# Substitutions in a nanobody against peptide-methionine (R)-S-oxide reductase

The surface that this nanobody covers on its target, peptide-methionine (R)-S-oxide reductase, consists mostly of loops and mixes aromatic and small residues with several arginines. All structures and effects on binding described here are computed predictions, not laboratory measurements.

Target sequence: MTNTDDNTEKLSKEAHYVTQEQGTEPAFSGEYLDHKADGTYTCVVCGTELFDSDTKFESGTGWPSFSKARTDNIELQADKLRGMERTEVVCAHCDAHLGHVFDDGPTDDDNTDVPPTGKRYCINSAALEFKESTDEEQS

Starting nanobody sequence: QLQLVESGGGLVQAGGSLRLSCTASGSTDYMGWFRQGPGKEREFVAYIDLISGRTYYADSVKGRFTISRDNAKNTLYLQMNSLKSEDTAVYYCAAWEAGRVGEPPVWGKGTRVTVSS

In silico complex, binder last:
Amino acid sequence: MTNTDDNTEKLSKEAHYVTQEQGTEPAFSGEYLDHKADGTYTCVVCGTELFDSDTKFESGTGWPSFSKARTDNIELQADKLRGMERTEVVCAHCDAHLGHVFDDGPTDDDNTDVPPTGKRYCINSAALEFKESTDEEQS
Amino acid sequence: QLQLVESGGGLVQAGGSLRLSCTASGSTDYMGWFRQGPGKEREFVAYIDLISGRTYYADSVKGRFTISRDNAKNTLYLQMNSLKSEDTAVYYCAAWEAGRVGEPPVWGKGTRVTVSS
């Protein structure tokens, strides 16, 4: 619970709000919303690899969207706010709040370039950092 | 089917003020103002998270613009003071319908703001 305090001291105010206080960044404001480089999105708090760039898609929602997570590196928790129930996505290593997952993601019928899992991981840019692929990791 | 009606745009001298309005036909979780200048991508201006009560502003408008909500009228406002020529744009209201947070927002049709020097 508190063992991540050293890692959180270097966070921007927005990253701290999102990851530590379950905040949501403003829609369409995030650094990674339109980001298209090849690589891996990692937890801003602990560096755990969470999402691959080849699972990222345009959802129109205003937040970065991924059809698939690195499942061993995230945990799902119930989240109930204002009578709504949502499924929270947290980093499995440090419990940082990342965002939510929904069942309205791309399917086989959507003719998409990402895995058609039916899932949409709606993730705050402020919870992520990006590790660009090397030449040997060409996708 | 959430509907948004924007108003309040117009021509104003640099240094002047305008207030934009956006009336929503139903309950919303988030609302915001966005703008698109000529040949540019739509950009964030100001945003209110109605669940938490927090407001957010782009750095370029902090201290000059104020976002607020009239709950009785279901209306979002953007008070724009100390306007500059770079604030010239079409301003769009966006809203995320309550209980449908997993869907794309509804966008207004936009209202034009022109700031002359």
């Amino acid at each position: 619970m508190t063992n991540t305090d050293d890692n959180t001291e270097k966070l921007s105010k927005e990253a701290h709000y999102v990851t530590q206080e379950q905040g949501t960044e403003p829609a369409f404001s995030g650094e990674y919303l339109d980001h298209k480089a090849d690589g891996t999105y990692t937890c801003v708090v602990c560096g755990t690899e969470l999402f691959d760039s080849d699972t990222k898609f345009e959802s129109g929602t205003g937040w970065p969207s991924f059809s698939k997570a690195r499942t061993d590196n995230i945990e799902l928790q119930a989240d109930k706010l204002r009578g709504m129930e949502r499924t929270e996505v947290v980093c499995a290593h440090c419990d940082a709040h990342l965002g939510h997952v929904f069942d309205d993601g791309p399917t086989d019928d959507d003719n998409t370039d990402v895995p058609p899992t039916g899932k949409r991981y709606c993730i705050n840019s402020a919870a992520l950092e990006f590790k660009e692929s090397t030449d040997e990791e060409q996708s | 089917q959430l509907q948004l009606v924007e108003s309040g745009g117009g021509l104003v001298q640099a240094g002047g003020s305008l207030r934009l309005s956006c009336t929503a036909s139903g309950s919303t979780d988030y609302m915001g103002w966005f703008r698109q200048g000529p040949g540019k991508e739509r950009e964030f201006v100001a945003y209110i998270d109605l669940i938490s009560g927090r407001t957010y502003y782009a750095d370029s408008v902090k201290g000059r613009f104020t976002i607020s909500r009239d709950n009785a009228k279901n209306t979002l406002y953007l008070q724009m003071n100390s306007l500059k020529s770079e604030d010239t744009a079409v301003y769009y209201c966006a809203a995320w319908e309550a209980g449908r947070v997993g869907e794309p927002p509804v966008w207004g049709k936009g209202t034009r703001v022109t700031v002359s020097s």

Numbering is sequential along each chain and follows no antibody scheme. In the starting complex, binder Phe34, Phe44, Tyr47, Tyr56, Trp96 and Trp107 cover the target loop from Pro26 to Phe28. Binder Pro104 and Pro105 rest on target Gly60 and Thr61, binder Arg54 lies against target Tyr17, and binder Asp29 forms a salt bridge with target Arg82. Each step makes one substitution in the parent, the best nanobody design up to that point.

## 1. Ser52→Leu

As a variant of the starting design, Ser52→Leu is predicted to be a weaker binder. The serine, in the binder's CDR2 loop, only grazes target Tyr17, yet the leucine variant has no reliable placement on the target. So light a contact does not explain the loss, although the loop may need a small or polar residue here. Serine stays.

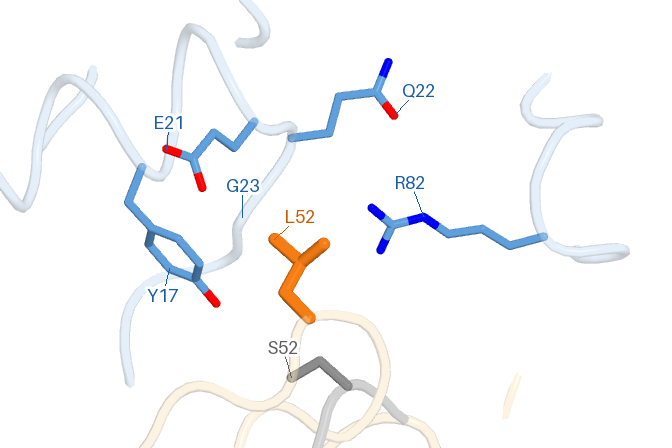
Ser52→Leu is shown with the old side chain in gray, the new one in orange, and target residues including Tyr17, Glu21 and Arg82 in blue. In every panel, a dashed line is a polar contact in that particular model; the text counts only contacts that most of the models share.

## 2. Ile51→Leu

Ile51→Leu does not appreciably move predicted binding. The CDR2 isoleucine brushes target Leu81, whereas leucine lies against target Arg82. Exchanging these similarly sized hydrophobic side chains appears to shift a contact without adding value, and the parent is unchanged.

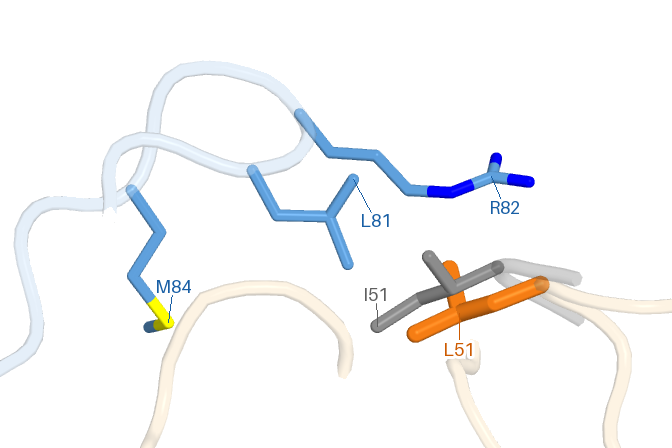
Ile51→Leu is shown with target Leu81, Arg82 and Met84.

## 3. Trp96→Gln

Binding under Trp96→Gln is predicted to be impaired. The tryptophan, near the start of CDR3, sits against target Ala27, Phe28 and Trp63 and hydrogen-bonds to the backbone of target Thr61. With glutamine, the complex cannot be modelled with confidence. Glutamine can also donate a hydrogen bond, so the missing ring surface is the likelier cause, and Trp96 is retained.

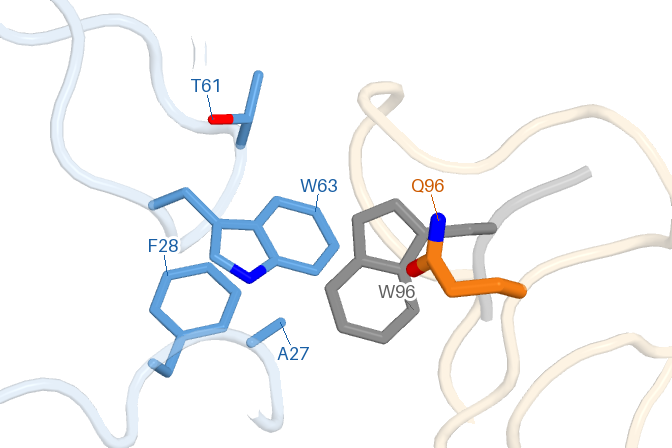
Trp96→Gln is shown with target Ala27, Phe28, Thr61 and Trp63.

## 4. Tyr56→Thr

The Tyr56→Thr variant, modelled with the target, is seemingly a weaker binder. The tyrosine, just past CDR2, rests on target Pro26, a typically favorable pairing of an aromatic ring with proline. Threonine is probably too short to replace it, and the binding mode becomes uncertain. The substitution is dropped.

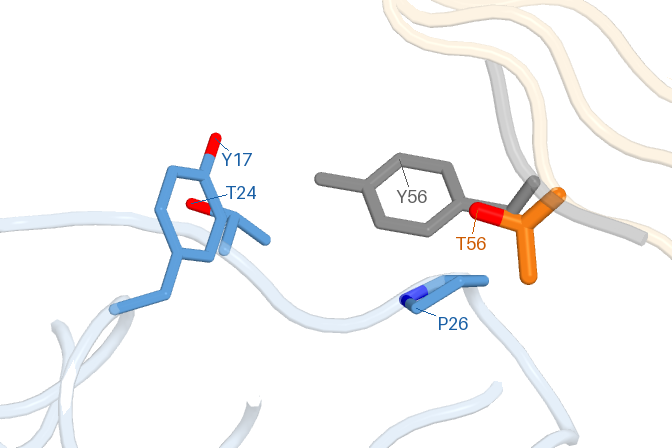
Tyr56→Thr is shown with target Tyr17, Thr24 and Pro26.

## 5. Trp96→Met

On this prediction, Trp96→Met would make binding weaker. Where tryptophan links two target loops through Phe28 and Trp63, methionine yields no dependable complex. Together with the glutamine result, this suggests that a flexible chain, polar or hydrophobic, cannot stand in for the broad, rigid indole. The parent keeps tryptophan.

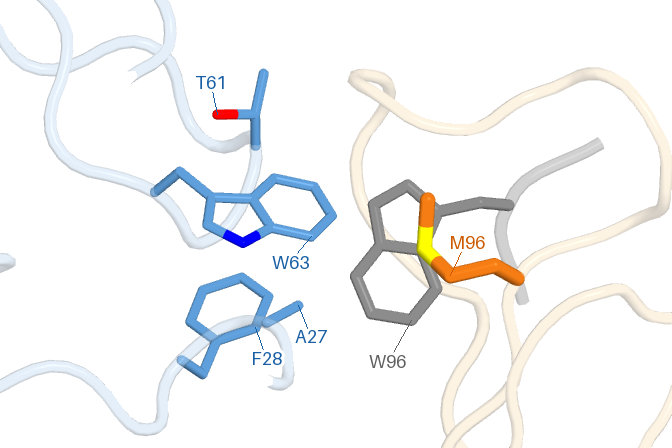
Trp96→Met is shown with target Ala27, Phe28, Thr61 and Trp63.

## 6. Glu103→Tyr

As a variant of the parent, Glu103→Tyr is predicted to be a stronger binder. The CDR3 glutamate makes only glancing contact with target Thr61 and Arg120, with no salt bridge to the arginine. Tyrosine instead settles against target Phe102. The gain plausibly comes from trading a little-used charge for contact between aromatic rings, and this variant becomes the parent.

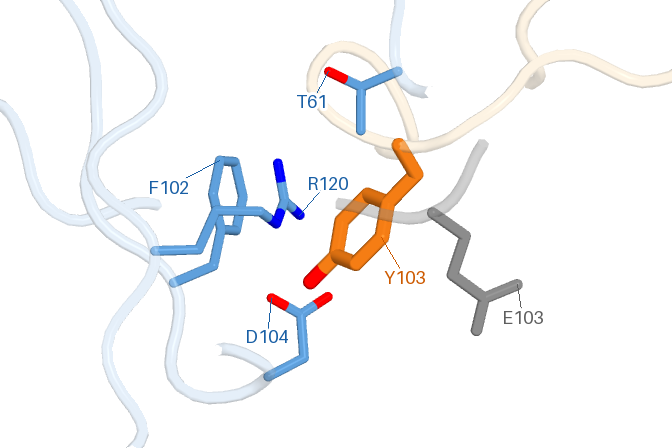
Glu103→Tyr is shown with target Thr61, Phe102, Asp104 and Arg120.

## 7. Ile51→Leu

Ile51→Leu, now in the parent carrying Tyr103, leaves predicted binding about where it is. Isoleucine skims target Leu81 and Arg82, while leucine makes fuller contact with Arg82. The two isomers thus appear interchangeable in both backgrounds, and isoleucine stays.

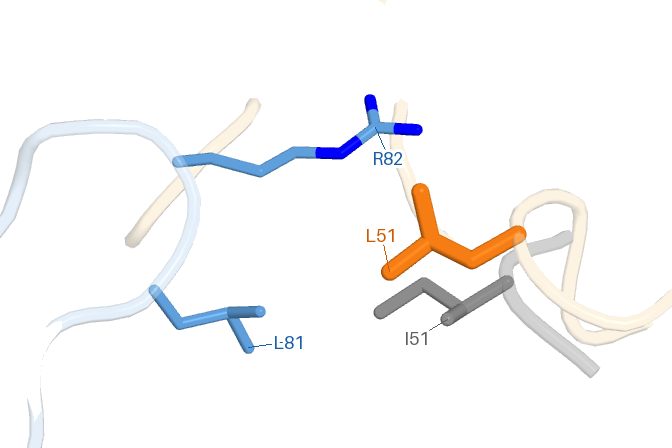
Ile51→Leu is shown with target Leu81 and Arg82.

## 8. Ile51→Tyr

Binding under Ile51→Tyr is predicted to be preserved. Tyrosine replaces the faint contacts with target Leu81 and Arg82 by leaning on the arginine. Elsewhere, binder Asp29 gains packing against target Arg82, as does binder Tyr56 against target Glu14. The added contacts bring no evident advantage, which suggests a tolerant position, and the substitution is not carried forward.

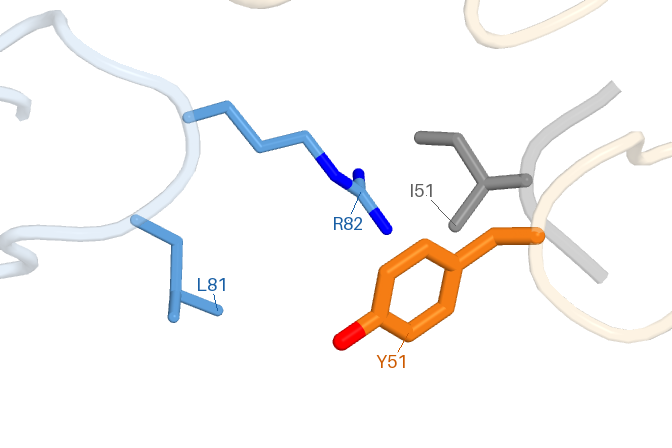
Ile51→Tyr is shown with target Leu81 and Arg82.

## 9. Gly102→Glu

The Gly102→Glu variant, modelled in complex with the target, is seemingly a much stronger binder. The CDR3 glycine offers only a backbone hydrogen bond to target Arg120. Glutamate keeps that bond and reaches among target Trp63, His100, Phe102 and Cys122, forming a salt bridge with target Arg86 and a hydrogen bond to the histidine.

Binder Tyr30 also gains contact with target Trp63 as binder Val101 loses it, and binder Tyr47 gains packing against target Ala27 and a hydrogen bond to its backbone. The large improvement probably reflects an unoccupied pocket receiving a side chain of matching shape and charge. This variant becomes the parent.

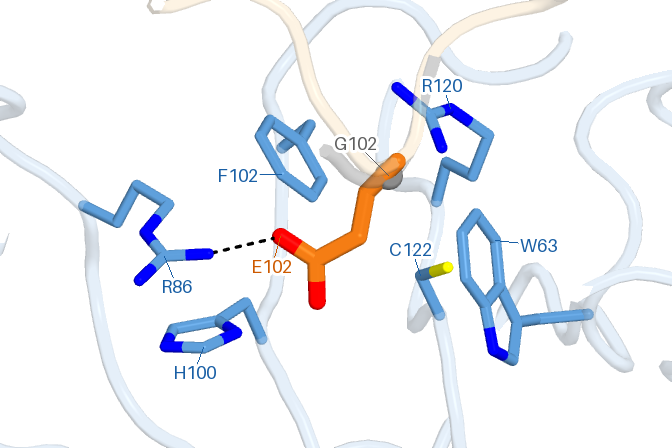
Gly102→Glu is shown with target Trp63, Arg86, His100, Phe102, Arg120 and Cys122.

## 10. Asp29→Trp

On this prediction, Asp29→Trp would make binding essentially no different. In the current parent, this CDR1 aspartate lacks its initial salt bridge and merely brushes target Met84. Tryptophan covers target Arg82 and Met84, and binder Glu102 adds packing against target Arg86. As at binder position 51, extra bulk beside target Arg82 seems to earn little, so aspartate remains.

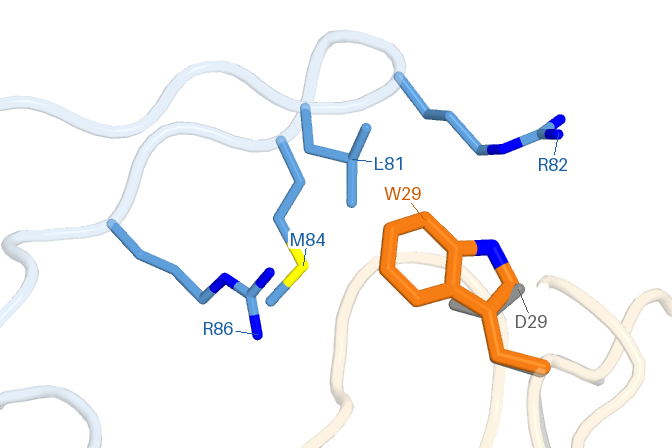
Asp29→Trp is shown with target Leu81, Arg82, Met84 and Arg86.

## 11. Gly99→Met

As a variant of the parent, Gly99→Met is predicted to be a far weaker binder. The CDR3 glycine scarcely reaches target Met84, whereas methionine lies along target Arg82, Gly83 and Met84. Meanwhile, binder Phe44 loses its packing with target Pro26, and binder Glu102 its packing with target His100. A side chain here may distort CDR3 or push the nanobody off more valuable contacts. Glycine is kept.

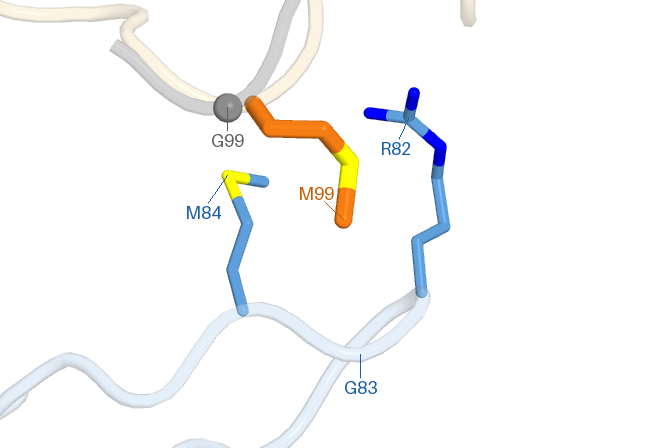
Gly99→Met is shown with target Arg82, Gly83 and Met84.

## 12. Trp96→His

Trp96→His is worth a look, because it severely impairs predicted binding. Histidine preserves the hydrogen bond to the target Thr61 backbone and the contact with target Trp63, but gives up target Ala27 and Phe28. Binder Tyr30 also leaves target Trp63, and binder Tyr47 loses its hydrogen bond to target Ala27. A smaller ring is apparently insufficient even with the Thr61 bond intact, and tryptophan stays.

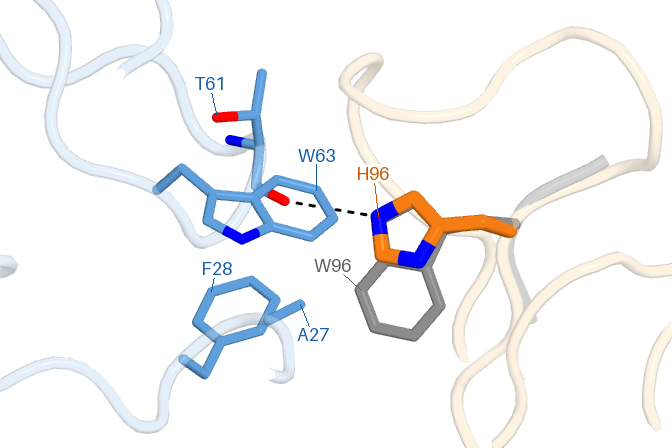
Trp96→His is shown with target Ala27, Phe28, Thr61 and Trp63.

## 13. Val101→Pro

Binding under Val101→Pro is predicted to be improved. Both residues rest on target Met84, so the contacts do not account for the difference. Proline restricts the backbone and may hold CDR3 in a shape that presents the neighboring binder Glu102 to its pocket. This variant becomes the parent.

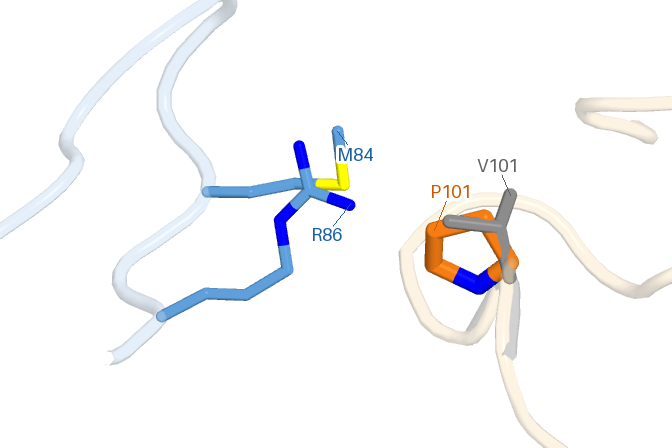
Val101→Pro is shown with target Met84 and Arg86.

## 14. Gly99→Leu

The Gly99→Leu variant, modelled in complex with the target, is seemingly a much weaker binder. Leucine turns glycine's marginal contact with target Met84 into a full one, which does not explain the loss. Since methionine also fares badly, the position probably needs glycine's small size or backbone freedom. The substitution is discarded.

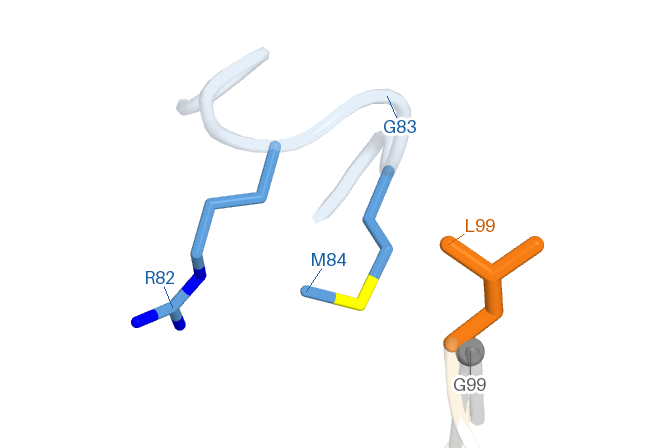
Gly99→Leu is shown with target Arg82, Gly83 and Met84.

## 15. Tyr56→Trp

On this prediction, Tyr56→Trp would make binding weaker. Tryptophan keeps the contact with target Pro26 and extends to a target helix, touching Tyr17 and hydrogen-bonding to Glu14. Binder Asp49 gains a salt bridge with target Arg82, but binder Pro105 comes away from target Thr61. The larger ring may shift the nanobody at a cost that outweighs the new contacts, and tyrosine is retained.

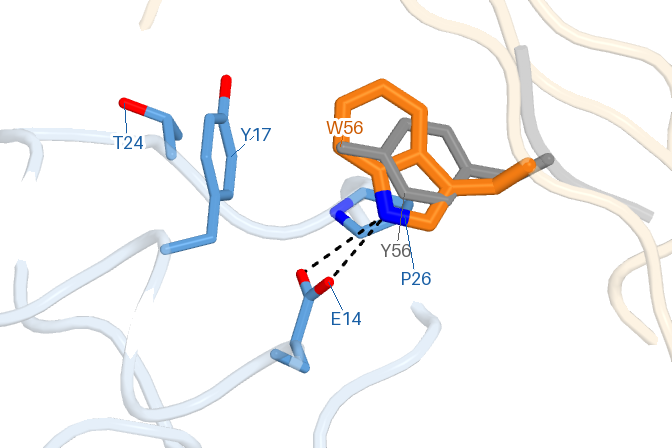
Tyr56→Trp is shown with target Glu14, Tyr17, Thr24 and Pro26.

## 16. Pro105→Leu

As a variant of the parent, Pro105→Leu is predicted to be a far weaker binder. The proline, late in CDR3, fits against target Phe28 and Thr61, while the leucine variant cannot be positioned reliably. Leucine is also nonpolar, so proline's compact shape or backbone constraint is probably what matters. The parent is unchanged.

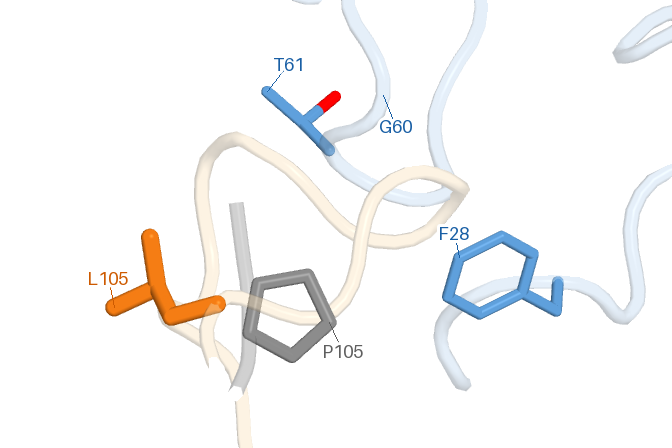
Pro105→Leu, laid onto the parent's pose, is shown with target Phe28, Gly60 and Thr61.

## The resulting design and what the predictions favor

The best design overall is the parent from step 13, which combines Val101→Pro, Gly102→Glu and Glu103→Tyr. It is predicted to bind far better than the starting nanobody, and its interface is modelled with confidence.

Final nanobody sequence: QLQLVESGGGLVQAGGSLRLSCTASGSTDYMGWFRQGPGKEREFVAYIDLISGRTYYADSVKGRFTISRDNAKNTLYLQMNSLKSEDTAVYYCAAWEAGRPEYPPVWGKGTRVTVSS

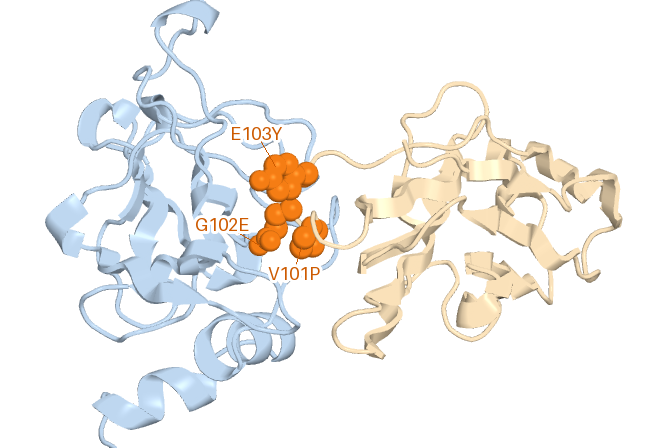
The whole final complex is shown with the target in pale blue, the binder in pale orange, and the side chains that differ from the start as orange spheres.

The predictions favor an interface carried largely by CDR3. Binder position 102 benefits from a glutamate that reaches target Arg86 and His100, flanked by proline at 101 and by a tyrosine at 103 that meets target Phe102. Binder position 96 calls for tryptophan to span target Ala27, Phe28 and Trp63, and position 105 for proline against target Phe28 and Thr61. Outside CDR3, aromatic side chains cover target Pro26 to Phe28, with tyrosine preferred over both threonine and tryptophan at binder position 56.

The predictions disfavor bulky replacements for binder Gly99, leucine at binder positions 52 and 105, and smaller substitutes for binder Trp96. Larger side chains at binder positions 29 and 51 are tolerated but bring no clear gain. On this surface, expected binding depends less on adding contacts than on matching the pocket beside target Arg86 while preserving the aromatic contacts and the apparent shape of CDR3.